Biochemist: The target is a Tubulinosematidae protein containing a plectin/eS10 N-terminal domain, with this sequence: MRRIKTEHILLMKKHLAEKNGIVVEDIVKGNHPVLNIPNLDVMCFCKSLEGKGMAKKTHVWKHSFYTLTKEGIIKLREELSYDVVLSVNLEQTANLNEETAIIN

The starting design is a 74-residue minibinder: SDDDDEVRAMKKLIKILAEMADENSADFIREVLEIVKKPAAKEPKGPGPKAKVLKELFKKLEKLIEKIEKAAKQ

Where do they meet?

Structural biologist: Every structure and binding effect here is predicted, and none is measured. The binder's first two helices cover target strands carrying V23, T58, V60, F65 and T67. Target W61, in a loop, meets all three binder helices, while the binder's loop between helices 1 and 2 lies by target N20.

Biochemist: The first step is E23->V, in that binder loop. Is predicted binding worse or better?

Structural biologist: Worse. E23 has no consistent partner. Valine touches target I73 and hydrogen-bonds through its backbone to target N20, but binder D22 loses its own bond to that asparagine, and binder V36 leaves target F65. The new contacts apparently don't repay the losses, so the starting design remains the reference.

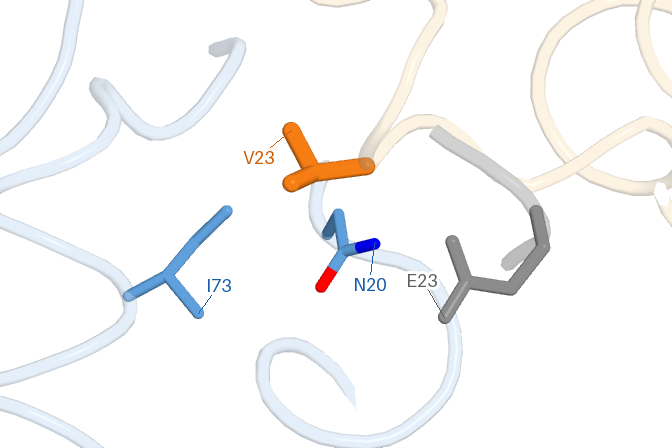
E23->V beside target N20 and I73, with the old side chain gray, the new one orange and target residues blue. These views use one predicted model apiece and draw its polar contacts as dashes; the text follows the consensus of the predictions, so the two can differ.

Biochemist: Take A9->R and K12->E in helix 1, with P39->K in helix 2. Is their computed effect on affinity enhancing, neutral or detrimental?

Structural biologist: Enhancing, and all three enter the reference. A9 only grazes the target, whereas arginine reaches far enough to hydrogen-bond to the target's H59 backbone. E12 gives up the lysine's faint contact with target K57 and T58, and K39 lies against target W61 as proline does. The new bond is a plausible contributor, but no substitution is isolated.

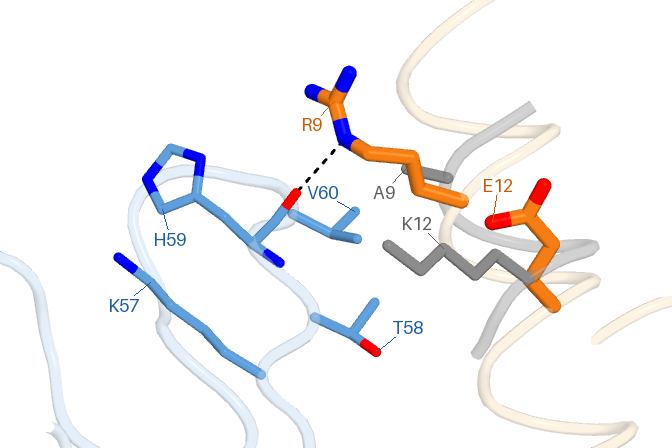
A9->R and K12->E near target K57, T58, H59 and V60.

Biochemist: With M20->N, at the end of helix 1, would you call the modelled binder stronger or weaker?

Structural biologist: Stronger, so the reference takes it. Methionine rests against target T69 and K70. Asparagine keeps the T69 contact and hydrogen-bonds to the K70 backbone. I infer that a short amide suits this polar edge better than a greasy chain.

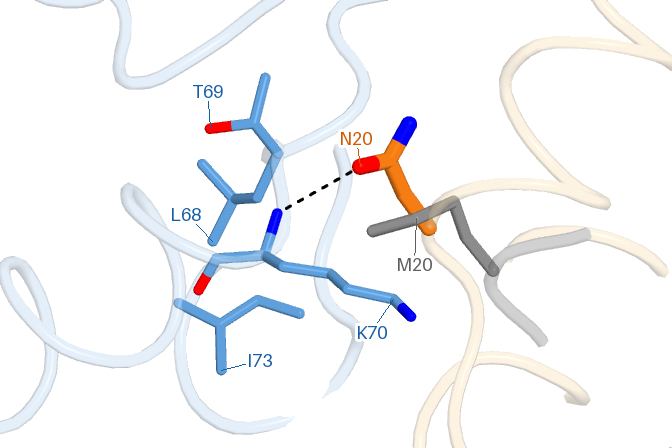
M20->N near target L68, T69, K70 and I73.

Biochemist: What would you expect from R9->G, N20->R and D22->E together?

Structural biologist: Expect much weaker binding; the reference stays. Glycine drops the bond to the target's H59 backbone, and E22 loses the one to target N20. Binder R20 trades target T69 and K70 for T67 and the L68 backbone. The binder shifts, with its L13 and I16 leaving target T58 and K56. Losing polar anchors could explain that, though the blame can't be divided.

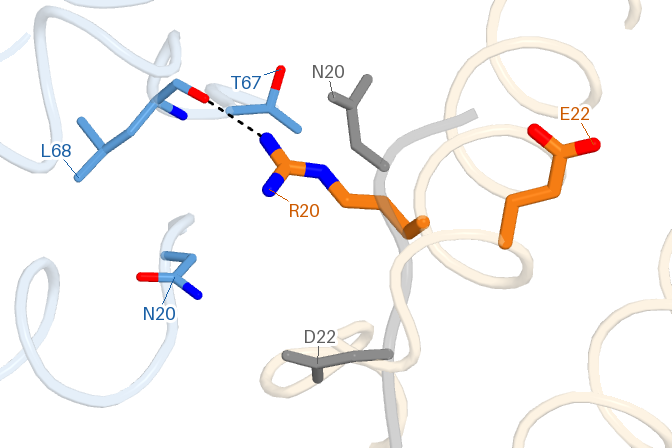
N20->R and D22->E near target N20, T67 and L68.

Biochemist: Is the variant with N20->Y, D22->N and E31->G predicted to bind more strongly than the reference?

Structural biologist: No, far more weakly. Tyrosine touches target T69 and K70 without the backbone bond, although N22 still bonds to target N20. Glycine removes helix 2's salt bridge to target K19 and may loosen the helix, where S25 and F28 also lose contacts. Any of these could matter.

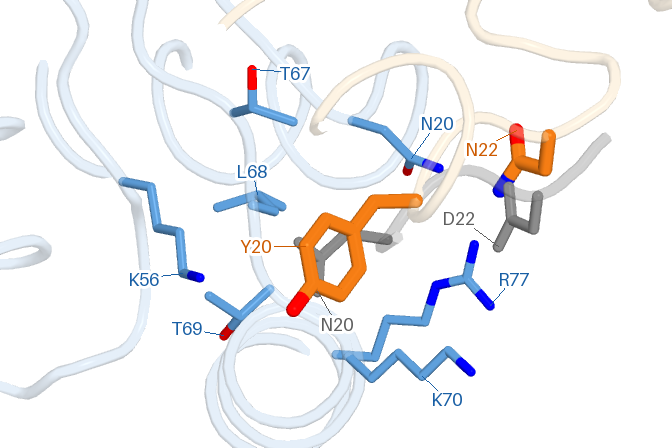
N20->Y and D22->N amid target N20, T69, K70 and their neighbors.

Biochemist: Is L17->Y, in helix 1, neutral for predicted binding?

Structural biologist: No, it's severely detrimental. Leucine just brushes target T67, and with tyrosine the complex has no reliable arrangement, so I can't describe new contacts. Perhaps the ring is too bulky to fit between the helix and the target.

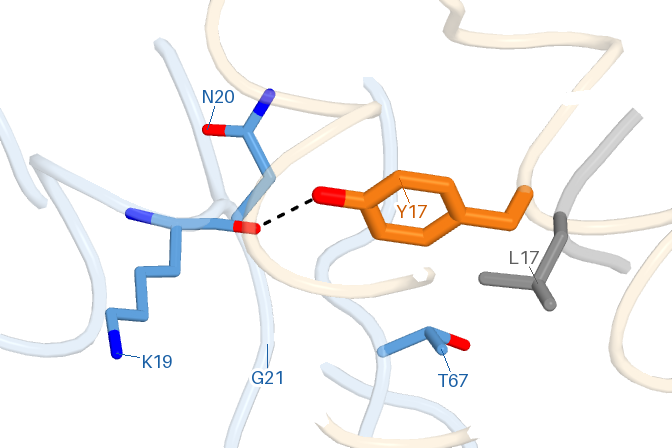
L17->Y near target K19, N20, G21 and T67.

Biochemist: Is modelled binding worse or better with E6->A, early in helix 1?

Structural biologist: Neither; it's about unchanged, and the reference keeps E6. Glutamate lies against target W61 and hydrogen-bonds to it, while alanine keeps only the touch. Binder E31's salt bridge also disappears. Neither polar interaction seems to add much.

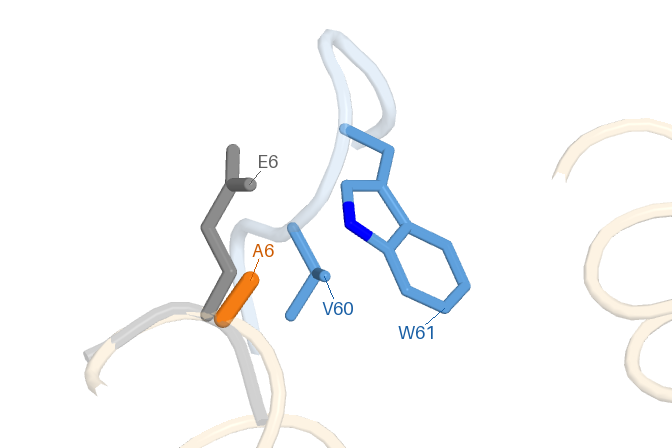
E6->A beside target V60 and W61.

Biochemist: How would you classify the predicted effect of L13->M, midway along helix 1?

Structural biologist: Detrimental. Leucine sits on target T58 and F65, and methionine adds T67. But binder I16 loses T67, and binder N20 loses its bond to the target's K70 backbone. The longer, more flexible chain may unsettle its neighbors, so leucine stays.

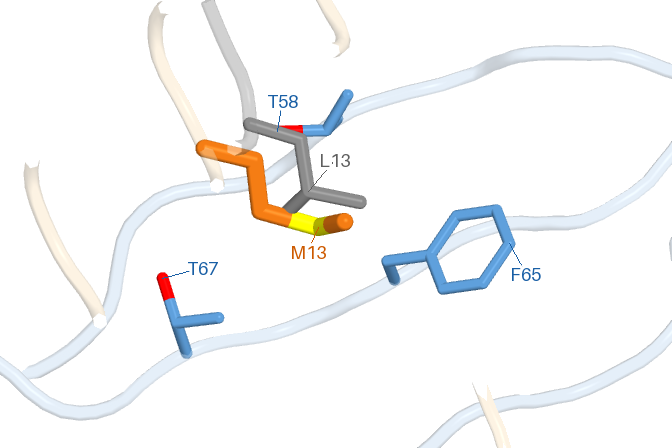
L13->M against target T58, F65 and T67.

Biochemist: Would K39->R make a stronger or weaker binder in the predictions?

Structural biologist: Neither; it's comparable, and isn't kept. Both long, positive side chains lie against target W61, so they seem interchangeable. Binder E6 gains a bond to the W61 backbone and binder D22 a salt bridge to target R77, with no clear benefit.

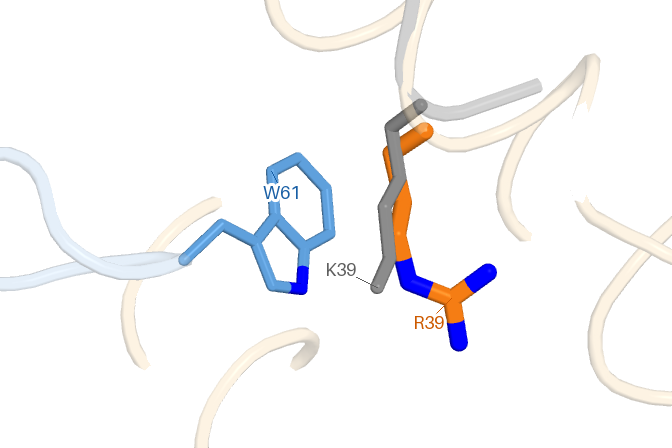
K39->R beside target W61.

Biochemist: What would you expect from L57->V, in helix 3?

Structural biologist: Expect roughly unchanged binding. Neither residue keeps in touch with the target, which probably explains the tolerance. Binder E31's salt bridge again vanishes at no evident cost. The reference retains leucine.

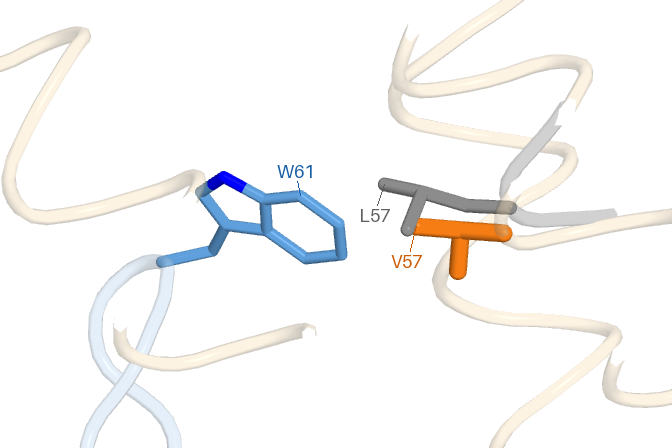
L57->V, with target W61 shown.

Biochemist: Does V32->Q, in helix 2, give stronger predicted binding than the reference?

Structural biologist: No, much weaker. Valine presses against target F65, and the glutamine variant can't be placed on the target with confidence. A longer, polar side chain is probably a poor fit against that ring, where its amide would be shielded from water.

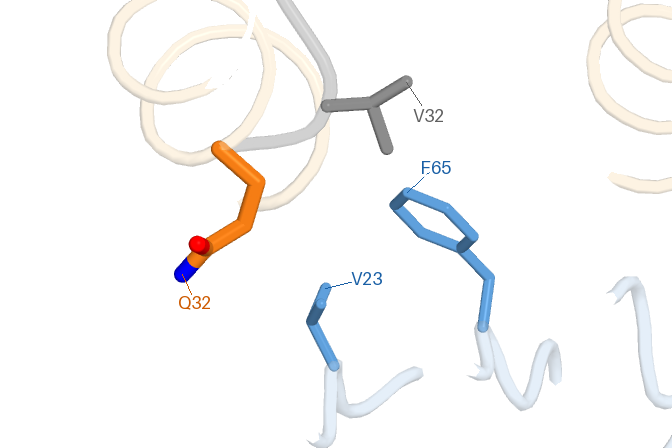
V32->Q near target V23 and F65.

Biochemist: Is E6->R a neutral substitution for computed binding?

Structural biologist: No, it's beneficial, and it joins the reference. Arginine stays against target W61 without glutamate's hydrogen bond. Binder A40 now meets W61 too, and binder L17 and I35 settle onto target T67 and V23, though binder M10 leaves V60. Alanine here makes no difference, so simply removing the negative charge seems insufficient. Arginine's long, positive side chain may suit the aromatic ring.

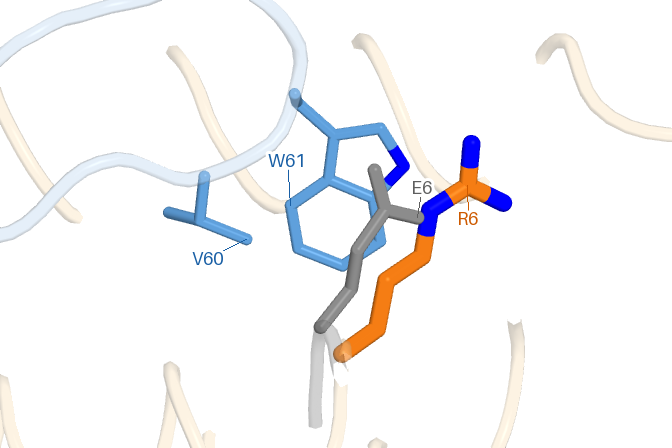
E6->R beside target V60 and W61.

Biochemist: Now E23->V again, on this reference. Is predicted binding worse or better?

Structural biologist: Far worse. This time neither glutamate nor valine holds a target contact. Binder R6 and M10 gain target V60, but binder A40, E43 and F58 all lose target W61. Local contacts don't explain it. Since valine is unfavorable in both settings, it may distort the loop that positions the helices.

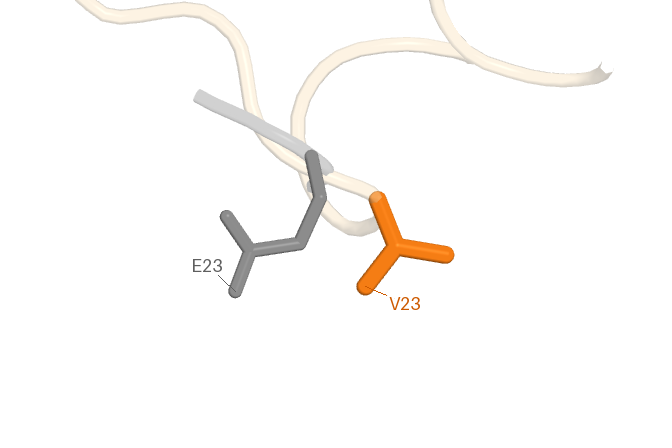
E23->V, with no target residue close enough to be drawn.

Biochemist: How would you classify the computed effect of N24->L in the loop, with S25->A and V32->A in helix 2?

Structural biologist: Strongly detrimental, with no dependable binding position. In the reference, N24 skims the target around K19, S25 hydrogen-bonds to target N20, and V32 touches target F65. The substitutions remove a hydroxyl, shrink a hydrophobic contact and make the loop greasier, but their effects can't be separated.

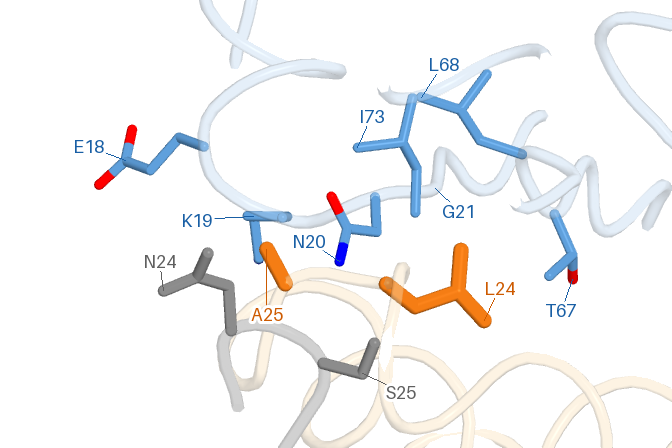
N24->L and S25->A near target E18, K19, N20 and their neighbors.

Biochemist: Suppose S25->A and V32->A come with V36->M, also in helix 2. Is the modelled binder stronger or weaker?

Structural biologist: Much weaker. A25 can't form serine's bond to target N20. A32 still touches target F65, but with less surface, and M36 keeps target W61 while exchanging F65 for V60. Binder F28 also moves from target T67 to F65. Both variants carrying the two alanines fare badly, which casts suspicion on that pair without convicting either.

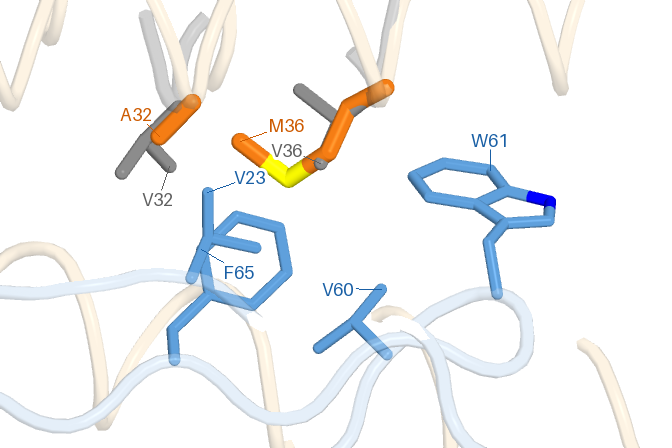
V36->M and V32->A near target V23, V60, W61 and F65.

Biochemist: What would you expect from E31->M, in helix 2?

Structural biologist: Expect about the same binding; the reference stands. Glutamate forms a salt bridge with target K19 and touches V23, while methionine only grazes V23. Binder D27 takes over the pairing with K19, which may cushion the loss.

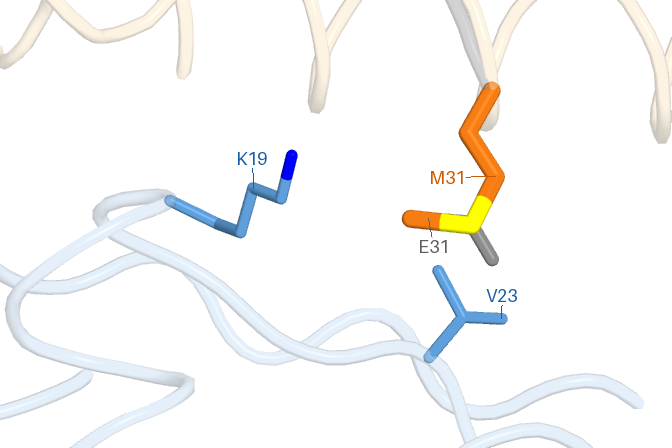
E31->M near target K19 and V23.

Biochemist: Which design is best overall?

Structural biologist: The reference carrying E6->R, A9->R, K12->E, M20->N and P39->K. It has a confidently modelled interface and is predicted to bind far better than the starting design: SDDDDRVRRMKELIKILAENADENSADFIREVLEIVKKKAAKEPKGPGPKAKVLKELFKKLEKLIEKIEKAAKQ

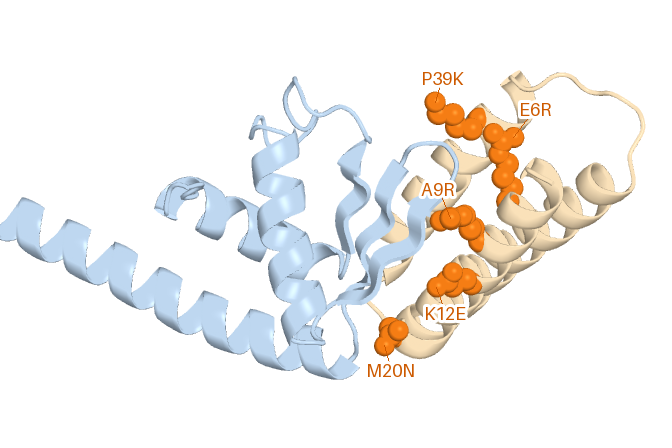
The final complex, with the target pale blue, the binder pale orange and side chains that differ from the start as orange spheres.

Biochemist: So what does this target want from a binder?

Structural biologist: The predictions favor a close hydrophobic fit over the target's strands: binder L13, V32, I35 and V36 around target F65, binder I16 and L17 at T67, and binder F28 spanning K19, V23 and T67. They also favor surrounding target W61, using binder M10, V36, L54 and F58, arginine at 6, and lysine or arginine at 39.

At the edges, they favor hydrogen-bonding side chains. Binder N20 reaches the target's K70 backbone, with the clearest support. Binder R9 reaches the H59 backbone, and binder D22 and S25 meet target N20, though these are only changed in combinations. Binder positions 31 and 57 appear to allow some freedom.

The predictions argue against tyrosine at binder position 17, glutamine at 32, methionine at 13, valine at 23, and stripping several polar anchors at once. An added contact is no guarantee of better predicted binding, especially when established ones are lost.